Editing a minibinder against a Paraburkholderia BON domain protein

The target was a BON domain-containing protein from Paraburkholderia.

Target sequence: MQNSKLITAVLAAALLAAASAYAQESSDATQSPPPLQKKVLRAQNRQTEHAVRKALTATKGLNSSGVVVLAKNGAVTLEGSVPEESQIALAQNAAQGVAQAKSVTNRLTVKEPGN

Starting binder sequence: PSLRERIRRVVERLARREFRRYPFLKYYSIDSLMARLVTPVMEAAEDEVEDVEDEDEFREIVLRVSRQMFRALRWELRNQ

Modelled complex:
């Protein structure tokens, strides 16, 4: 009295039905996510960028005029340049102190004025 | 038009305004500024805008990135 034959038949039928359903849904999936949800997510990115820029401008010893702040879902990227190499770490630390910044990727370079 | 070309058009419109607003840019060509900016703007914005259907929203997102990059570029050029 073994259930293995019944289990095998049930699993095969379930796999076939699941495969057919996935194939049909994949061929019909043309809908984008709702525009309002995307708009809210983008607004959150703008809030994160603003908070990071505010932290940068409040950092003594940091000239952030050449810094670009990009945020996507809490991932912050710093691009552009600062006038001194020591300021790369200042910008990193300031951005990492922002609650909305879940991670910080630092791509800053040094551009000395007058060079 | 491709995503890159749509982004380029927005960047170019801003670049022409930057040329009018900041006279020191006359020592550079608009083509040289575009060459420096389109690829970084595309890389920064493409994931956010690739599925945006509303043209005004597309333009605003690209402009917010582009304005930051023009400001940073102006700082770099003026301090050389």
């Amino acid at each position: 009295m073994q259930n293995s034959k019944l289990i095998t038949a049930v699993l095969a039928a379930a796999l076939l039905a699941a495969a057919s359903a996935y194939a049909q849904e994949s061929s019909d999936a043309t809908q984008s996510p709702p525009p309002l949800q995307k708009k809210v997510l983008r607004a959150q990115n703008r809030q994160t960028e603003h908070a990071v820029r505010k932290a940068l401008t409040a950092t003594k010893g940091l000239n952030s005029s050449g810094v670009v702040v990009l945020a996507k879902n809490g991932a912050v990227t710093l691009e552009g340049s600062v006038p001194e190499e020591s300021q790369i770490a200042l910008a990193q630390n300031a951005a990492q102190g922002v609650a909305q910044a879940k991670s910080v990727t630092n791509r800053l370079t040094v551009k000395e004025p007058g060079n | 038009p491709s995503l890159r070309e749509r982004i380029r058009r927005v960047v170019e419109r801003l670049a022409r305004r930057e040329f009018r607003r900041y006279p020191f840019l006359k020592y550079y060509s608009i083509d040289s500024l575009m060459a420096r900016l389109v690829t970084p703007v595309m890389e920064a914005a493409e994931d956010e805008v690739e599925d945006v259907e509303d043209e005004d929203e597309f333009r605003e997102i690209v402009l917010r990135v582009s304005r930051q990059m023009f400001r940073a570029l102006r700082w770099e050029l003026r301090n050389q």

All structures and binding changes described here were computed predictions, with nothing measured in the lab.

The first trial made the binder edits Q68I and W75S. Gln68 had hydrogen-bonded to the target's Arg53 and Val69 backbone, while Trp75 lay against target Ser65, Gly66 and Pro83. The result was a far weaker predicted binder than the starting design, which remained the parent sequence. No reliable complex emerged, possibly because isoleucine cannot make those hydrogen bonds and serine covers much less surface than tryptophan.

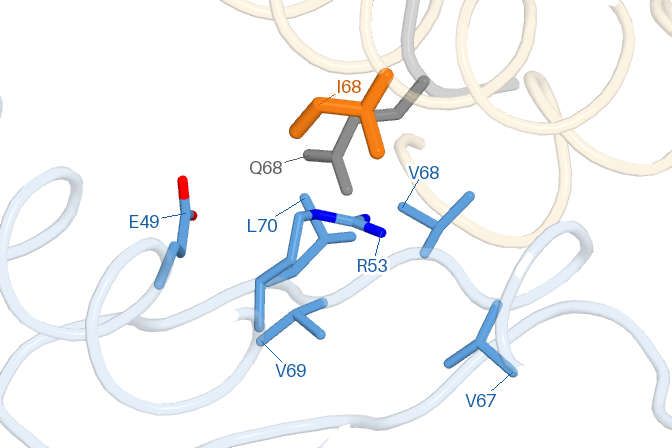
Q68I near target Arg53, Val68 and Val69, with the old side chain gray, the new one orange and target residues blue. In every panel, a dashed line is a polar contact in that particular model; the discussion ignores those that don't recur across predictions.

Trial 2 combined A44G, E57D, Q68A and E76P. Besides Gln68, this changed Ala44, which touched target Leu70, Glu57, which paired with target Arg42, and Glu76, which grazed target Lys111. Against the parent sequence, the prediction was far worse. The binder could not be placed with confidence, and glycine and proline may have destabilized its helices.

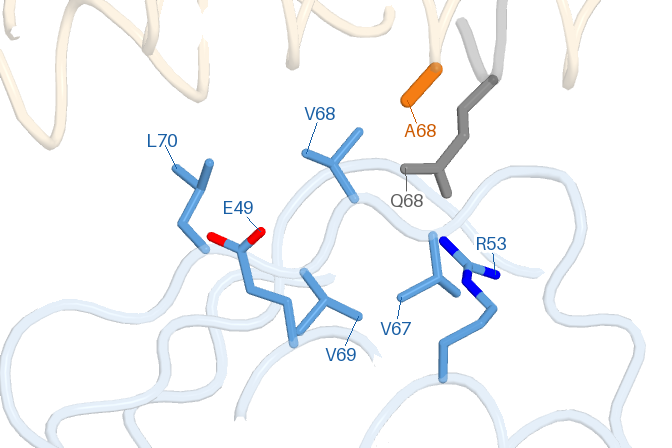
Q68A beside target Arg53, Val68 and Val69.

Trial 3 tried R64E, Q68L, R71Y and W75Q, all on the binder's fourth helix. Arg64 had rested against target Arg46, and Arg71 had hydrogen-bonded to the target backbone at Ser65 and Val67. Predicted affinity fell sharply. With no dependable pose, the loss of both backbone hydrogen bonds and tryptophan packing was only a plausible explanation.

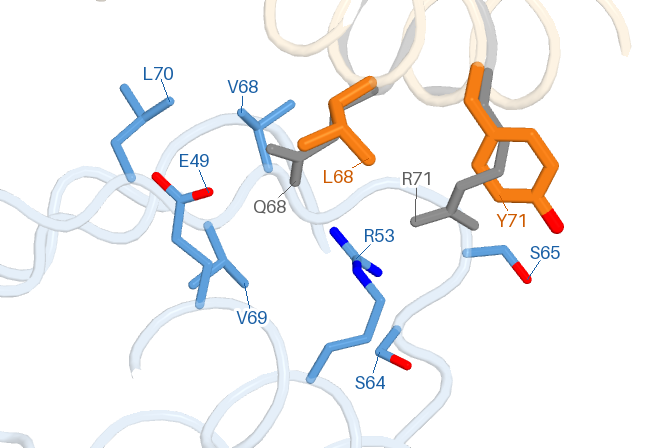
R71Y and Q68L laid onto the parent pose, near target Arg53, Ser65 and Val69.

Trial 4 brought A44V, E57R, R64K and Q68L, at positions that had contacted target Leu70, Arg42, Arg46 and Val69, respectively. This form was expected to grip the target far less tightly, and its placement was uncertain. Arginine at binder position 57 would probably repel the target arginine that glutamate had attracted.

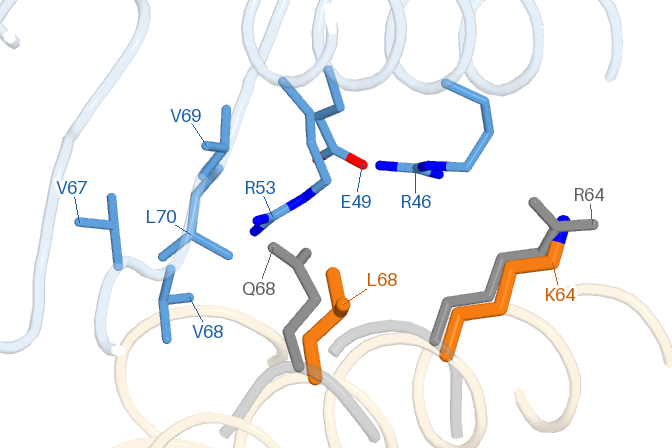
Q68L and R64K laid onto the parent pose, near target Arg46, Glu49 and Val69.

Trial 5 made D51S, E53Q, E57D and I61Q. Asp51 and Glu57 had formed salt bridges with target Lys38 and Arg42, Ile61 had brushed that arginine, and Glu53 had no lasting partner. The computed call was a steep drop in binding. In a shifted pose, binder Asp57 and Gln61 still reached Arg42, but the Lys38 bridge vanished and binder Glu43 approached target Glu79. Poorer charge matching may have been responsible.

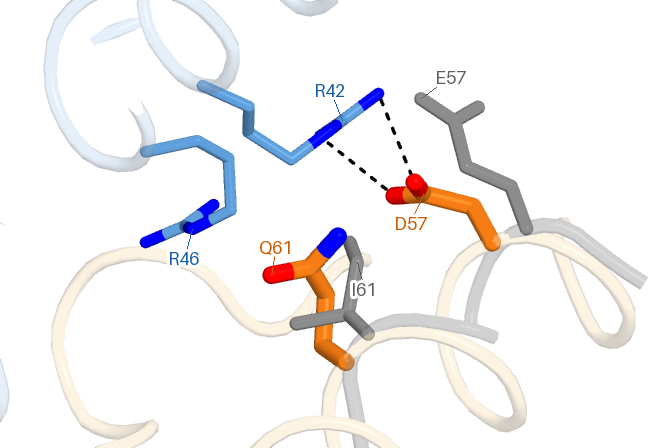
E57D and I61Q near target Arg42 and Arg46, with the old binder laid onto the new pose.

Trial 6 paired Q68K with M69F. Gln68 had bonded to the target's Arg53 and Val69 backbone, and Met69 had touched target Val68. This was a stronger predicted binder, and it became the parent sequence. Binder Lys68 kept the backbone bond and gained a salt bridge with target Glu49, despite sitting near target Arg46. Binder Phe69 spread across target Val68, Leu70 and Glu79. Both the charge pair and the broader cover of the target's strands could have helped, though neither edit was tested alone.

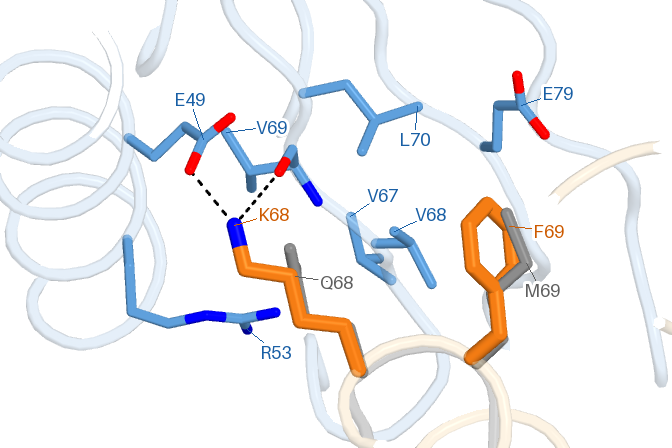
Q68K and M69F with target Glu49, Val68, Val69, Leu70 and Glu79.

Trial 7 introduced E48D, E57Y, R64S and N79V. Glu48 and Glu57 had bridged to target Arg46 and Arg42, Arg64 had leaned on Arg46, and Asn79 had met target Pro113 and Gly114. The variant fared far worse than the parent sequence in the prediction. The pose moved, binder Asp48 and Ser64 lost contact, and backbone bonds to target Val69 and Gly114 disappeared. Binder Tyr57 offered Arg42 only a hydrogen bond, so lost salt bridges probably contributed.

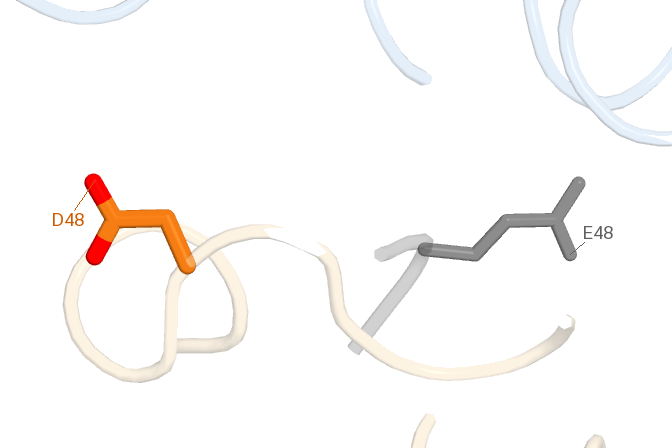
E48D with the old binder laid onto the new pose and no target residue close enough to draw.

Trial 8 tested R64W and N79Q. Arg64 had sat against the like-charged target Arg46, and Asn79 against target Pro113. Modelled affinity was about level, so the edits were not kept. Binder Trp64 still touched Arg46, while Gln79 preserved the Pro113 contact and the bond to target Gly114. That bond joined two backbones, which may explain why a similar side chain was tolerated.

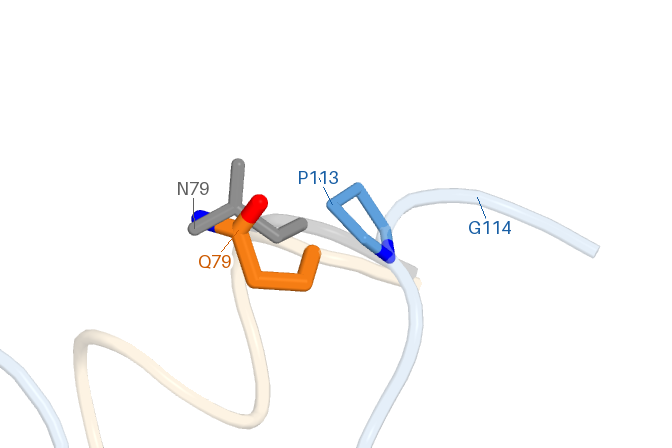
N79Q beside target Pro113 and Gly114.

Trial 9 made E48V and F69H. Glu48 had engaged target Arg42, Asn45 and Arg46, and Phe69 had covered target Val68 and Leu70. The predicted grip was much looser, with no trustworthy pose. Valine cannot form a salt bridge and histidine is more polar than phenylalanine, so either could have mismatched its patch.

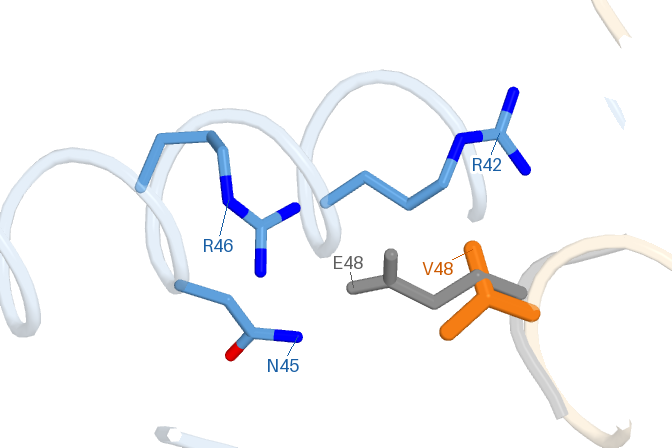
E48V laid onto the parent pose, near target Arg42, Asn45 and Arg46.

Trial 10 combined V10I, V49I, R64Y and S66A. Of the old residues, only Arg64 had steadily touched the target, at Arg46. Predicted binding went up, and all four edits entered the parent sequence. Binder Tyr64 lay against Arg46 and hydrogen-bonded to target Glu49, while target Lys38 traded its bridge with binder Asp51 for a backbone bond with binder Glu50. Removing a positive charge beside Arg46 was probably not the whole story, since the tryptophan variant had done that without a gain. The new hydrogen bonds or the accompanying edits may have made the difference.

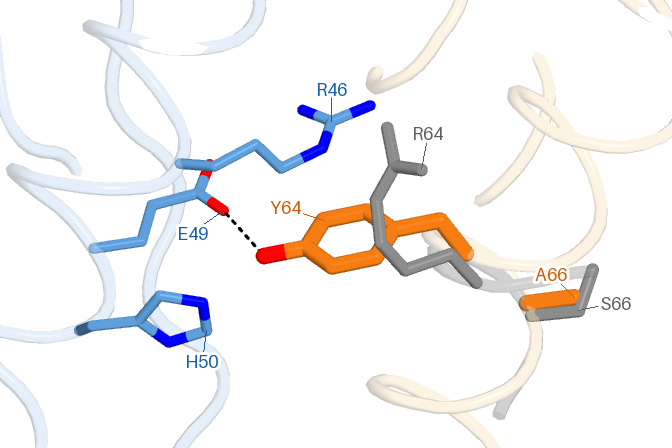
R64Y and S66A with target Arg46, Glu49 and His50.

Trial 11 tried D51W, V52E, K68F and W75Y. The loop residues Asp51 and Val52 had little or no target contact, Lys68 held target Glu49 and Val69, and Trp75 covered the target loop around Gly66. The model predicted a far weaker binder and found no convincing placement. Phenylalanine cannot reproduce either of lysine's polar interactions, which was one likely cost.

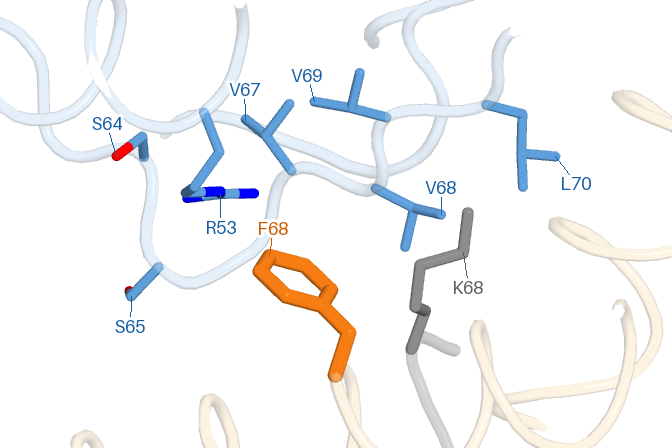
K68F near target Arg53, Val68 and Val69.

Trial 12 made the reversion Y64R along with Q80M. Tyr64 had contacted target Arg46 and Glu49, while Gln80 skimmed target Lys111 and Gly114. Compared with the parent sequence, predicted binding was worse. Binder Met80 settled against Lys111, but the position 64 bond to Glu49 was lost, and binder Arg64 and Lys68 both sat near the positive Arg46. This supported a role for tyrosine without isolating it.

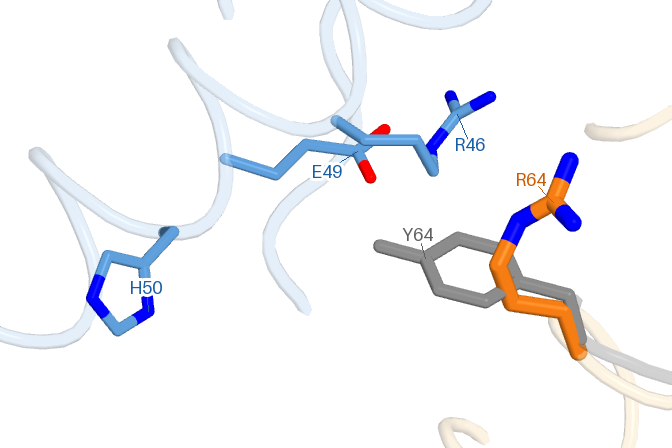
Y64R beside target Arg46, Glu49 and His50.

Trial 13 brought D51E, V52T, I61V and F69L. Ile61 had touched target Arg42 and Phe69 target Val68 and Leu70, with the loop pair largely free. Computed affinity dropped steeply. The binder shifted, its Leu69 meeting target Leu11 and its Ala44 leaving target Leu70, although Glu51 reached target Lys38. The smaller hydrophobic side chains may have been unable to hold the original position.

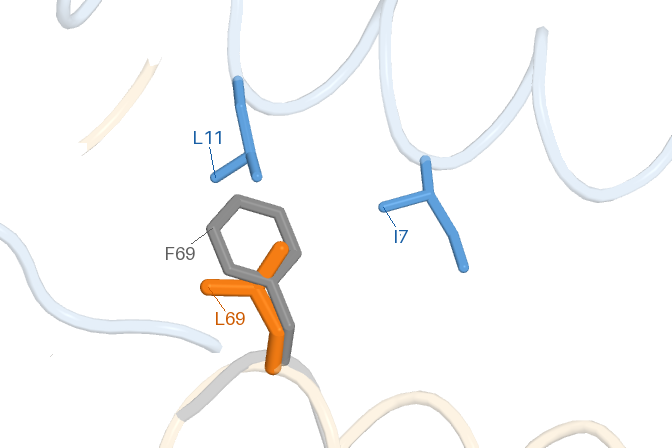
F69L near target Ile7 and Leu11, with the old binder laid onto the new pose.

Trial 14 tested D51S, I61Y, A72L and W75R. Asp51 had grazed target Lys38, Ile61 had met target Arg42, and Ala72 and Trp75 both rested on target Gly66. This form was predicted to hold on far less tightly, and no clear pose emerged. Leucine may have crowded the target loop, while arginine lacked tryptophan's broad ring.

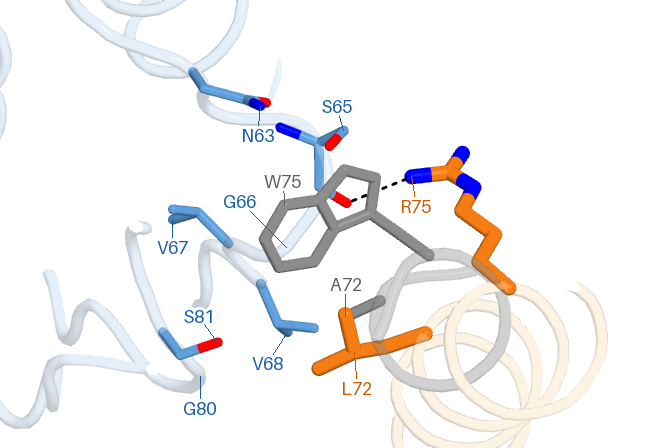
W75R and A72L near target Asn63, Ser65 and Gly66.

Trial 15 made E48K, D51Q, F69E and R71Y. Glu48 had paired with target Arg46 and Phe69 had covered target Val68 and Leu70, while Asp51 and Arg71 lay near target Lys38 and Arg53. The model's call was much weaker binding, without a reliable complex. Likely liabilities were a lysine facing arginines and a glutamate on a hydrophobic patch.

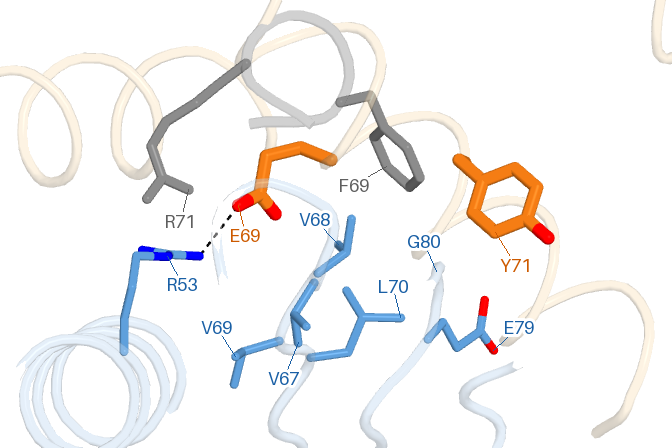
F69E and R71Y near target Arg53, Val68, Leu70 and Glu79.

Trial 16 combined L33I, M42Y, A45S and F70M, none at a position in steady contact with the target. The outcome was a stronger predicted binder, which became the parent sequence. The new residues also stayed off the interface. Target Arg46 switched its salt bridge from binder Glu48 to Glu60, and contacts with target Lys72 and Lys38 were lost. The helices may have repacked, but the contacts did not clearly explain the gain.

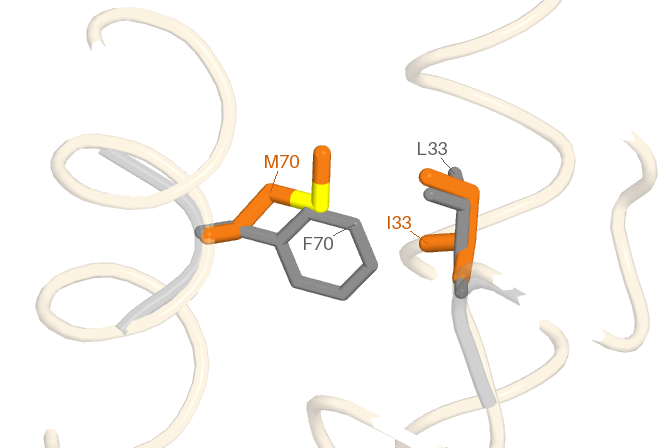
L33I and F70M, with no target residue close enough to draw.

Trial 17 paired A44L with A72L. The alanines had sat against target Leu70 and Gly66, respectively. Relative to the parent sequence, the prediction was far worse. Both leucines kept those contacts, and binder Leu72 also reached target Val68 and Gly80. However, binder Phe69, Trp75 and Glu76 lost touch with target Val68, Pro83 and Lys111, respectively. The added bulk seemed to wedge neighboring residues away.

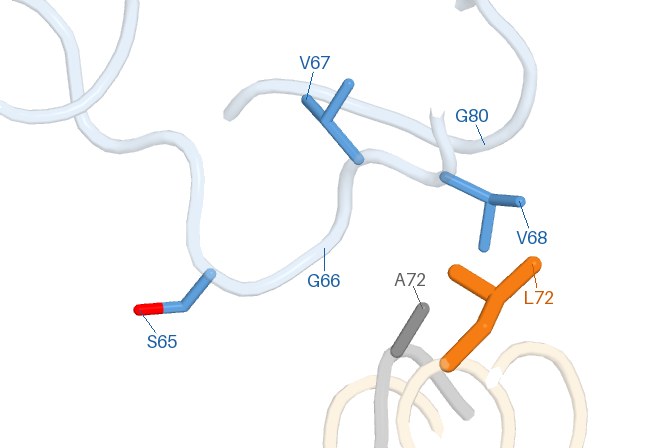
A72L beside target Gly66, Val68 and Gly80.

Trial 18 introduced E57S, E60M, Y64W and E76W. Glu57 and Glu60 had bridged to target Arg42 and Arg46, Tyr64 had bonded to target Glu49, and Glu76 had touched target Lys111. Expected affinity was sharply down, and the binder had no settled placement. Stripping acidic residues from opposite a basic surface was a likely cause.

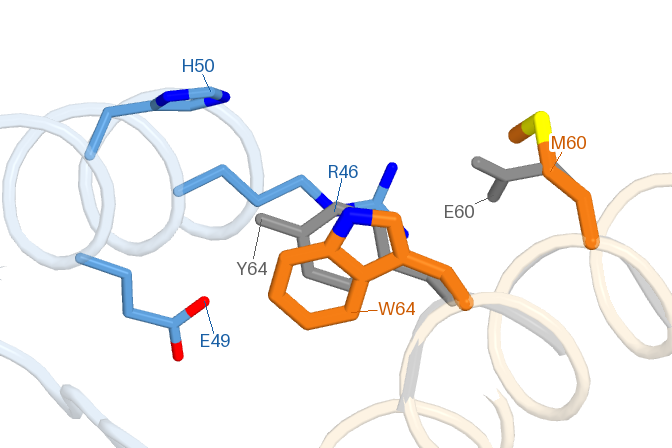
Y64W and E60M laid onto the parent pose, near target Arg46, Glu49 and His50.

Trial 19 tried I7V, R13E, V38L and R67G, all at positions without a lasting target contact. This form was predicted to grip about as tightly as the parent sequence, which was retained. The replacements made no steady contacts either, probably explaining why they mattered little.

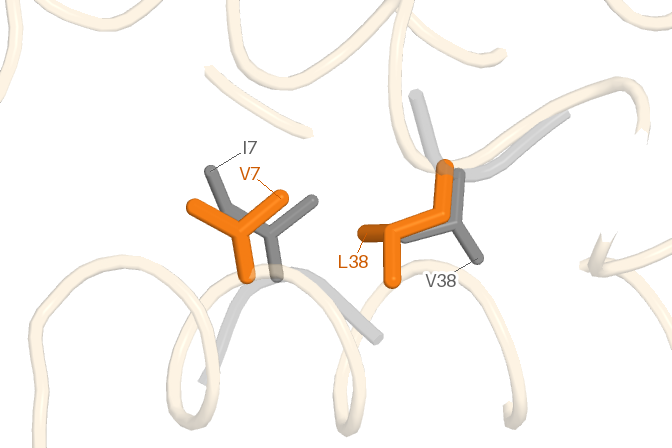
I7V and V38L, with no target residue near enough to show.

The best design overall came from trial 16, and its predicted binding was far better than at the start, with a confidently modelled interface. It carried Q68K and M69F, then V10I, V49I, R64Y and S66A, and finally L33I, M42Y, A45S and F70M.

Final binder sequence: PSLRERIRRIVERLARREFRRYPFLKYYSIDSIMARLVTPVYEASEDEIEDVEDEDEFREIVLYVARKFMRALRWELRNQ

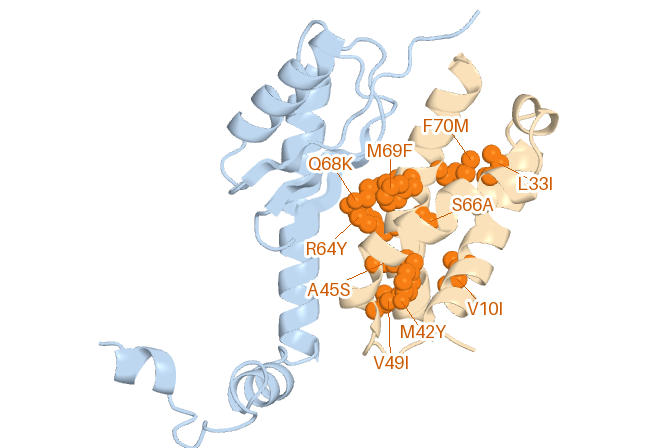
The final complex, with the target pale blue, the binder pale orange and side chains that differ from the start as orange spheres.

The predictions favored a binder that met the target's basic helix with acidic side chains: Asp51 for target Lys38, Glu48 and Glu57 for target Arg42, and Glu60 for target Arg46. Nearby, they favored tyrosine at binder position 64 and lysine at 68, both able to bond to target Glu49, with the lysine also reaching the target's Val69 backbone.

Over the target's strands and loops, the preference was for large aromatic rings beside small residues. Binder Phe69 covered target Val68 and Leu70, and binder Trp75 covered target Asn63, Ser65, Gly66 and Pro83, while alanines at binder positions 44 and 72 appeared to allow a close fit. Binder Asn79 added a backbone bond to target Gly114, which glutamine also maintained.

Because every trial changed several residues, these preferences remained inferences. The predictions argued against removing or reversing the binder's acidic charges, placing a nonpolar residue at 68, putting a polar residue or leucine at 69, replacing Trp75, or enlarging the two alanines together.